# Side-chain replacements in a minibinder against Apis SLX1

The target is the structure-specific endonuclease subunit SLX1 from Apis.

Target sequence: MENSEVIEHFYGVYLLYSMNPQFKGRIYVGFTVDPCRRLKEHNAGKEHKGARKTSDKGPWNMVLIIHGFLNKTSALRFEWAWQHPHKSRRLKHIYVSNAKKKLQQKRKIRFHLSVLSEMLKIGPWCRLPLTIRWLDYEFYEEYYSLVAS

Starting binder sequence: SVEEEMSREEAIELAQKFVDVRLNGGAPGKSLFELSPEQEAEVLKIVRKARDFDELFDLFDKFAARVAAQ

Predicted starting complex, target first:
């Protein structure tokens, strides 16, 4: 197989926020190569390729997407760590305190933005050419207040 | 250990994503690869073998390469 060619692909790890008042504060972290299609799938439910955890909690809004991963496997590693900071070797030392657990329970979006900011500071992720594409400006301001602190 | 931190369902789903990378090349709209019962058993052996998640991801990458070569 001749794989000397560099093929640029979009590998994105994204954050959804539920716009449904009955599920206020619900979020979802996922991976996609096509964010527009994937958001439509989540809003259509599991019977139309949506995820079980997002079904019937829509409509969903995409807050941001991280991209610039060199391959799909690198993006999958990032997605897992962001979904499970308490299980990640590089993150779990930060997320054992009761204050962080309370933040996760009460302010899920702020918690996940905090996790993202920590992930981008540490190896291997700090060495990757990652870009945050913001799709929701309210959360953009919240994120950069976390980074400044 | 990894086995204490990852359910059977989580392991199968994650392994399916690793295989999907190699078979679909990131093509939009493709369904996740469905593992055979033998492949699911191999995935669970990997979860028991892996000492941490870094090793798990390396083993899943190798597993996906083997499956994609079939």

All structures and binding changes described here are computed predictions, not measurements.

## F53M

The first variant replaces F53, in the binder's third helix, with methionine. The starting design has no reliable placement on the target, so its contacts are unknown. F53M is predicted to leave binding about the same. The placement remains uncertain, and the replacement is not kept.

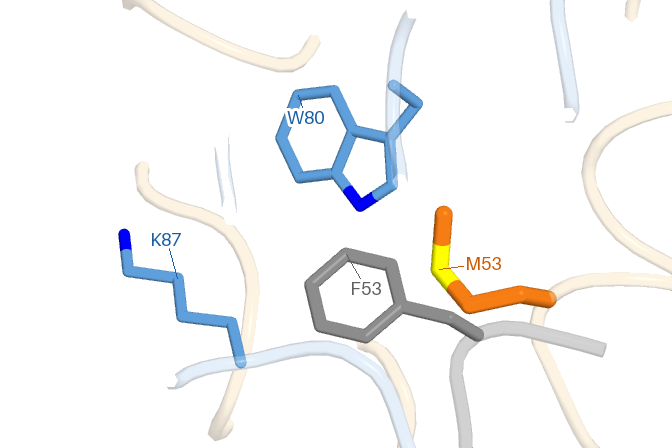
F53M near target W80 and K87, with the old side chain in gray, the new one in orange and target residues in blue. Here and below, any dashes link polar atoms that lie close in one sampled model; the discussion ignores those that don't recur across predictions.

## E5K and E10H

Two binder glutamates with unknown contacts are replaced, E5 in the N-terminal loop and E10 in the first helix. With E5K and E10H, the complex is expected to be less stable. No dependable pose emerges to explain why, and the starting design is retained.

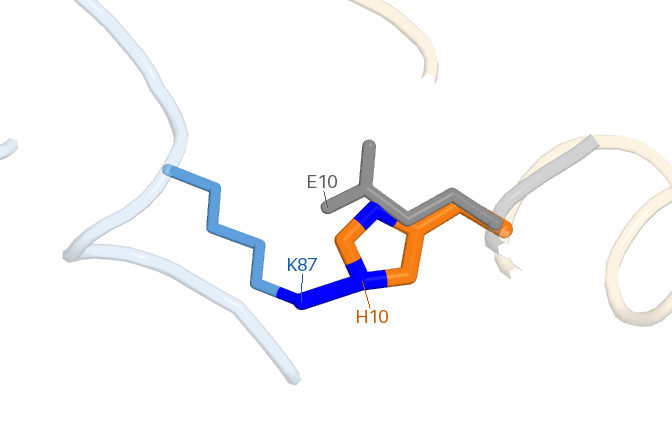
E10H near target K87, with the old binder superimposed on the new pose.

## G25F and G26Y

Adjacent binder loop glycines, also without assignable contacts, become aromatic residues. In this variant, predicted recognition of the target roughly equals that of the starting design. The added rings yield no well-defined binding mode and are not kept.

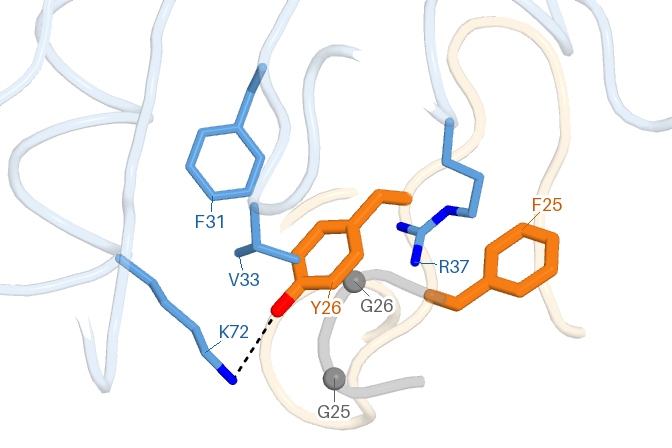
G25F and G26Y with target F31, V33, R37 and K72, the old binder overlaid on the new pose.

## N24K

Binder loop residue N24, whose partners are unknown, becomes lysine. Compared with the starting design, N24K ranks higher for predicted binding and is carried forward. The binder now has a defined pose, yet K24 makes no consistent contact with the target, so direct interactions do not explain the gain.

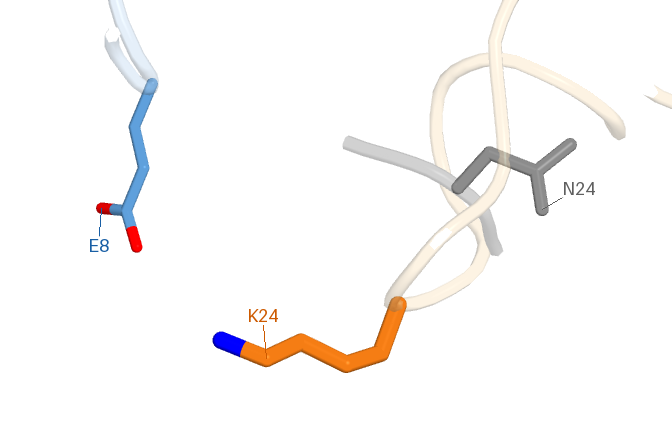
N24K and target E8, with the old binder superimposed on the new pose.

## F57Y

F57, in the binder's third helix, rests against target R77 and W80, and tyrosine adds a hydroxyl to its ring. The variant's predicted affinity is far lower than that of the best design so far, and it is discarded. The binder can no longer be placed reliably, perhaps because this site has little room for an extra polar group.

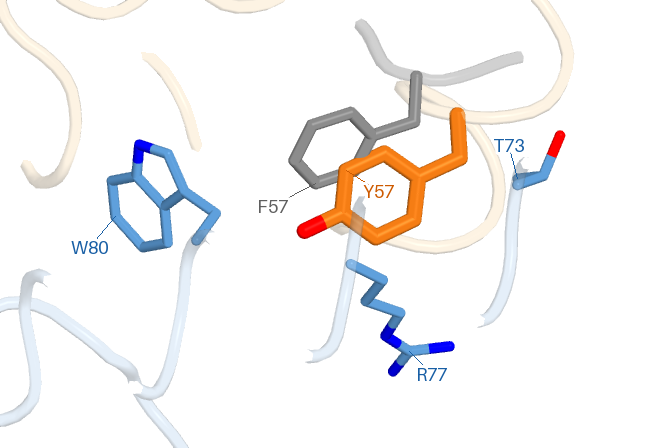
F57Y beside target T73, R77 and W80.

## E5K and F18M

Binder E5 makes a backbone hydrogen bond to target K87, while F18, in the first helix, lies against target T73 and L76. With E5K and F18M, modelled binding is stronger than that of the best design so far, and both are kept.

K5 preserves the backbone bond, and M18 touches L76 but not T73. Binder F57 also reaches target L76, while binder D54 loses a salt bridge to target R89. Neither replacement can be credited alone, particularly as E5K also belonged to an earlier, unfavorable pair.

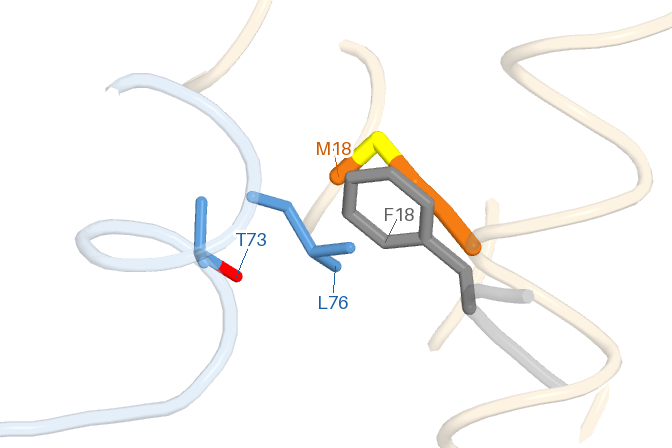
F18M beside target T73 and L76.

## M18Y and A27E

Binder M18 contacts target L76, and binder loop residue A27 only grazes target R37. M18Y and A27E make the design a far stronger binder in the prediction, and both are carried forward.

The pose shifts, and Y18 covers target T73 and L76. E27 forms a salt bridge with target R37, lies against target T32 and V33, and hydrogen-bonds to T32 and the V33 backbone. Binder G26 gains a backbone hydrogen bond to target K72, although some contacts elsewhere lapse and binder K5 and K30 approach positive target residues. The carboxylate plausibly anchors the loop while the ring restores packing, but this variant does not separate their contributions.

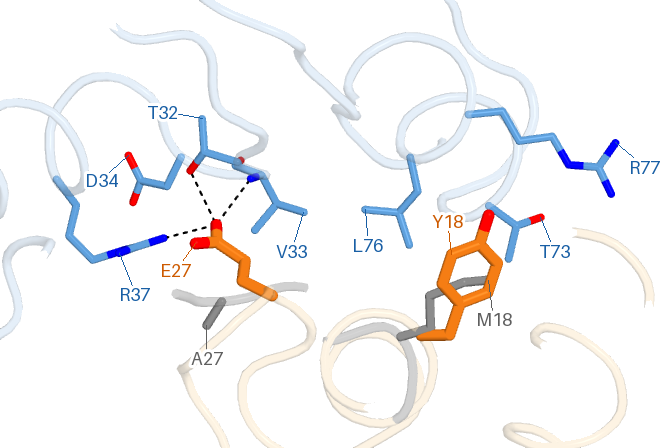
A27E and M18Y with target T32, V33, D34, R37, T73, L76 and R77.

## I12L

I12, in the binder's first helix, has no persistent target contact. If it becomes leucine, the complex is expected to be far less stable, so isoleucine stays. L12 has no persistent contact either, yet the binder adopts a different pose. Moving the side-chain branch may disturb packing within the binder.

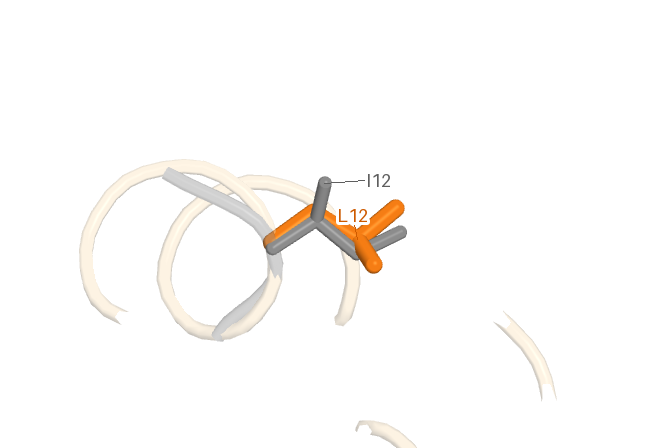
I12L with the old binder overlaid on the new pose and no target residue near enough to show.

## K17E and D52N

K17, in the binder's first helix, forms a salt bridge with target E79, whereas binder loop residue D52 has no regular target partner. In the K17E and D52N variant, predicted recognition is far poorer than in the best design so far, and the pair is dropped.

E17 puts a negative charge beside E79. The pose shifts, separating binder Y18 from target T73 and breaking the bond from binder G26 to target K72. Repulsion is a likely cause, though D52N may contribute.

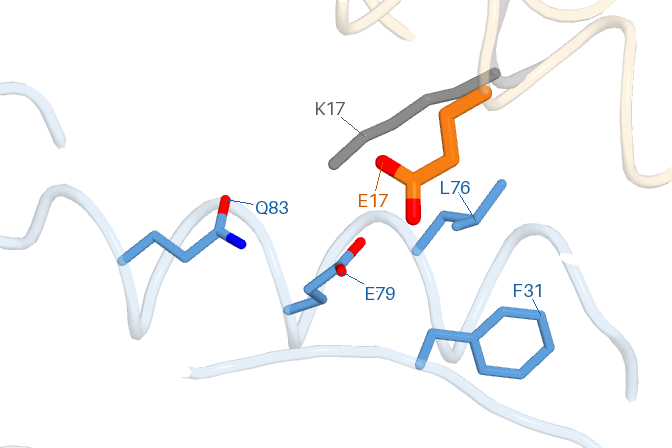
K17E among target F31, L76, E79 and Q83.

## K5L and D54P

Binder K5 makes a backbone hydrogen bond to target K87 and sits near target K92, while D54, in the third helix, pairs with target R90. Against the best design so far, the K5L and D54P variant ranks far lower for predicted binding and is rejected. Its pose is uncertain. Proline removes the charge and probably distorts the helix, but its effect is not isolated from that of K5L.

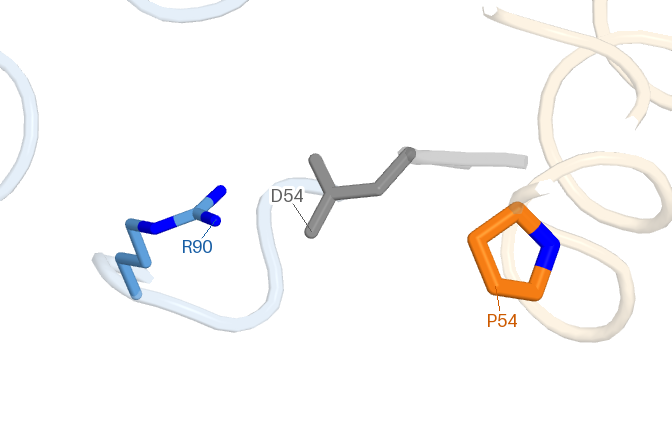
D54P and target R90, with the variant superimposed on the earlier design's pose.

## E27D and F57L

Binder E27 engages target T32, V33 and R37, and binder F57 lies on target R77 and W80. With E27D and F57L, computed affinity is lower than that of the best design so far, and neither is kept.

Both smaller residues retain those partners, and L57 adds a backbone hydrogen bond to R77. Binder E13 gains a salt bridge to target R52, but binder E10 loses one to target K87 and binder Y18 leaves target T73. Shorter side chains may hold their sites at a cost to the fit elsewhere.

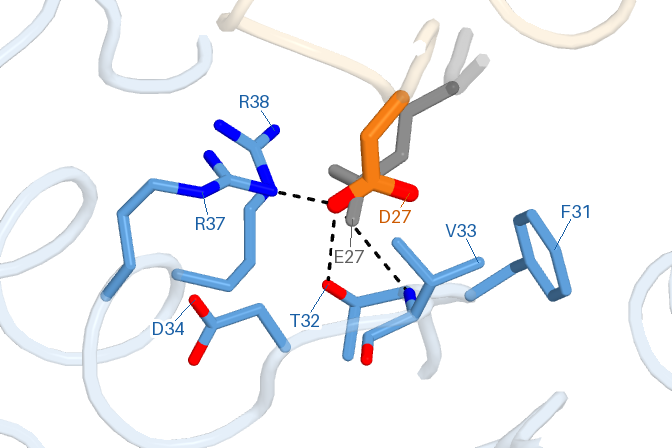
E27D with target F31, T32, V33, D34, R37 and R38.

## G26I and F57R

Binder G26 makes a backbone hydrogen bond to target K72, and binder F57 contacts target R77 and W80. For the G26I and F57R variant, modelled binding is far weaker than that of the best design so far, and the pair is discarded. No reliable pose remains. Arginine may be repelled by R77, isoleucine may strain a loop shape suited to glycine, or both.

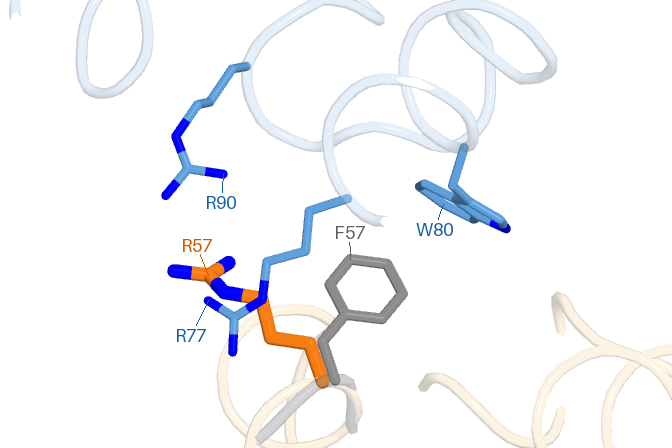
F57R with target R77, W80 and R90, the variant overlaid on the earlier design's pose.

## F53M in the current background

Binder F53 now rests against target W80 and K87. Here F53M is predicted to leave a far weaker binder, and it is not adopted.

M53 keeps W80 but loses K87. Binder D61 also leaves target T73, while binder M6 gains contact with W80. The ring seems to span this site better than a flexible chain. The same replacement may have been neutral at the start because there was no settled interface to disrupt.

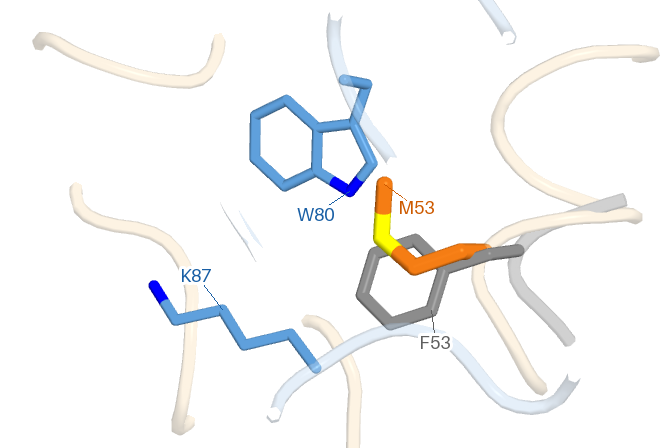
F53M beside target W80 and K87.

## F57Y in the current background

Binder F57, still against target R77 and W80, again becomes tyrosine. With this replacement, the complex is expected to be far less stable, so phenylalanine stays.

Y57 keeps both partners, and binder K5, M6 and E10 gain packing contacts, but binder E27 no longer lies against target T32 and V33. Accommodating the hydroxyl may loosen the loop's fit. Tyrosine is disfavored in both backgrounds tested.

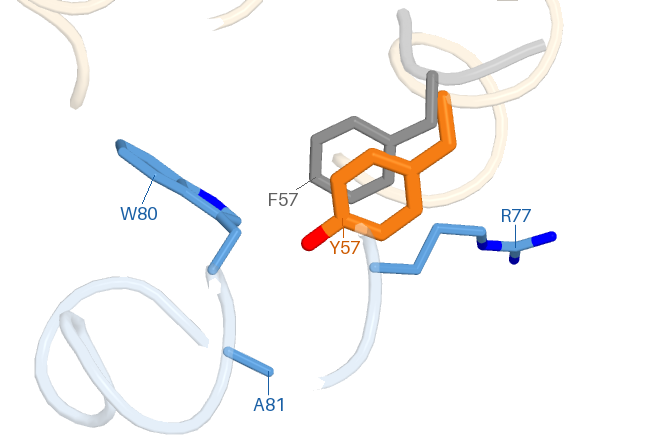
F57Y beside target R77, W80 and A81.

## E27M

Binder E27 hydrogen-bonds to target T32 and the V33 backbone and pairs with target R37. In the E27M variant, predicted recognition is far poorer than in the best design so far, and glutamate is retained.

M27 merely brushes R37, and binder G26 loses its bond to target K72. Since aspartate keeps the local interactions while alanine and methionine lack them, the carboxylate appears to be what this site needs.

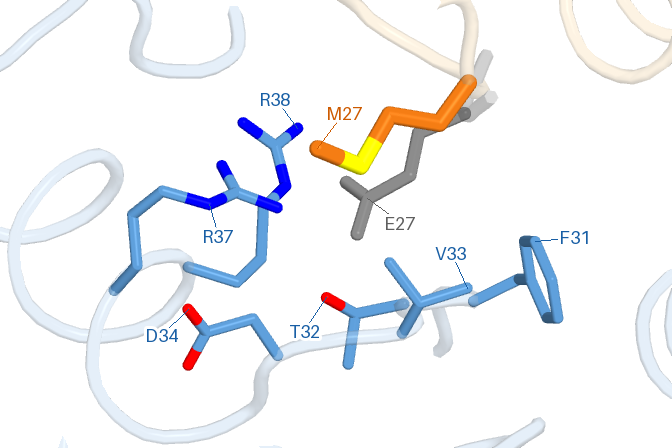
E27M with target F31, T32, V33, D34, R37 and R38.

## K5D and D61Q

Binder K5 has a backbone bond to target K87 and lies near the like charge of target K92. D61, in the binder's third helix, touches target T73. Set against the best design so far, the K5D and D61Q variant ranks lower for predicted binding and is dropped.

D5 keeps the backbone bond without the repulsion, and Q61 keeps T73 while adding a hydrogen bond to target R77. These local changes do not explain the decline, which may reflect the lost bond between binder E27 and the target V33 backbone.

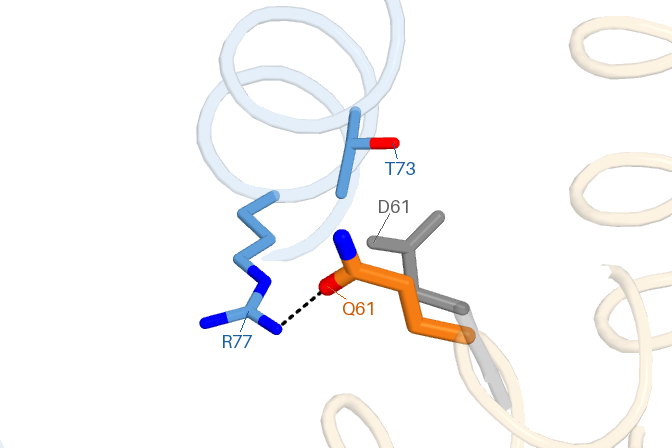
D61Q beside target T73 and R77.

## K17R

Binder K17, the salt-bridge partner of target E79, becomes arginine. Predicted affinity is far lower than that of the best design so far, so lysine stays.

The salt bridge survives, but binder Y18 loses target T73, binder G26 loses its bond to target K72, and binder E27 nears the like-charged target E41. The bulkier guanidinium group probably displaces neighboring contacts, suggesting that positive charge alone is insufficient.

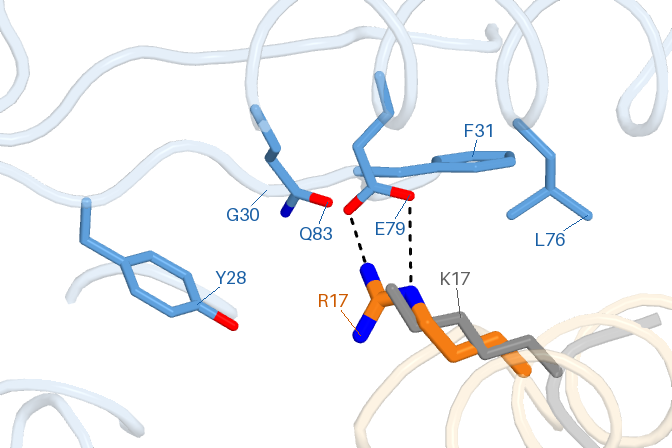
K17R among target Y28, G30, F31, L76, E79 and Q83.

## M6K and V21A

Binder loop residue M6 lightly touches target W80. V21, in the binder's first helix, sits against target K72 and L76 and makes a backbone hydrogen bond to K72. With M6K and V21A, modelled binding is far weaker than that of the best design so far, and neither is kept.

K6 has no lasting target contact, A21 retains only its packing against K72, and binder K5 loses its bond to target K87. Lost hydrophobic bulk is a plausible cause, as is the added charge at position 6.

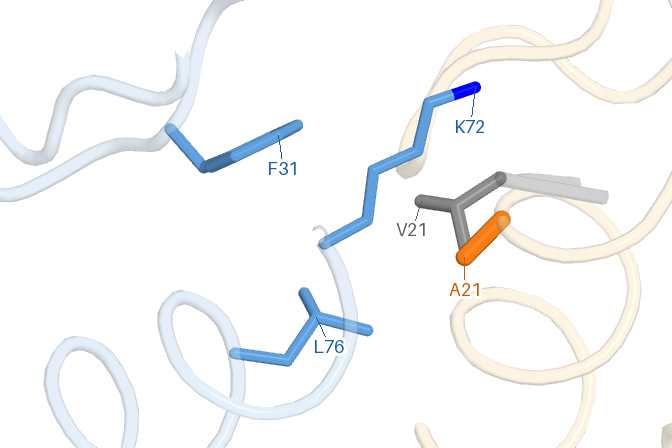
V21A with target F31, K72 and L76.

## Final design and target preferences

The best design overall comes from the M18Y and A27E variant. It carries E5K, F18Y, N24K and A27E relative to the start, has a confidently modelled interface, and is predicted to bind far better.

Final binder sequence: SVEEKMSREEAIELAQKYVDVRLKGGEPGKSLFELSPEQEAEVLKIVRKARDFDELFDLFDKFAARVAAQ

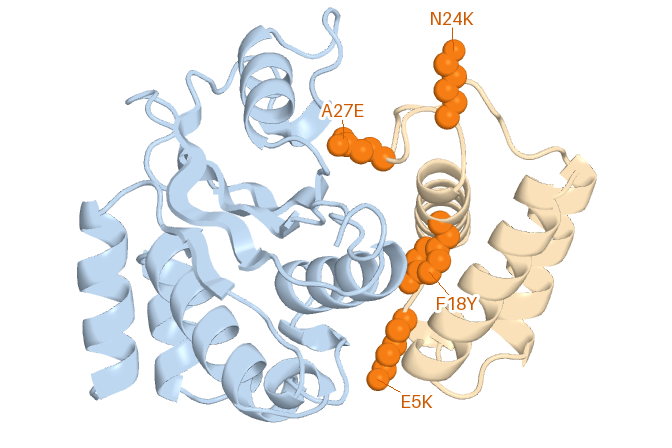
The final complex, with the target in pale blue, the binder in pale orange and side chains that differ from the start as orange spheres.

The predictions favor a hydrophobic center, with binder L14, F53 and F57 against target W80, and binder Y18 and V21 against target L76. They also favor a loop carboxylate, binder E27, reaching target T32, V33 and R37. Around these, binder E10, K17, K30, D54 and D58 form salt bridges with target K87, E79, E41, R90 and R77, respectively.

Once this interface forms, the predictions disfavor even the conservative binder replacements F53M, F57Y and K17R, as well as I12L, which has no steady target contact, and removal of the charge at position 27. With less certainty, because each was tested in a pair, they also argue against an acid at binder position 17, a smaller residue at 21, a branched one at 26, proline at 54, and leucine or arginine at 57.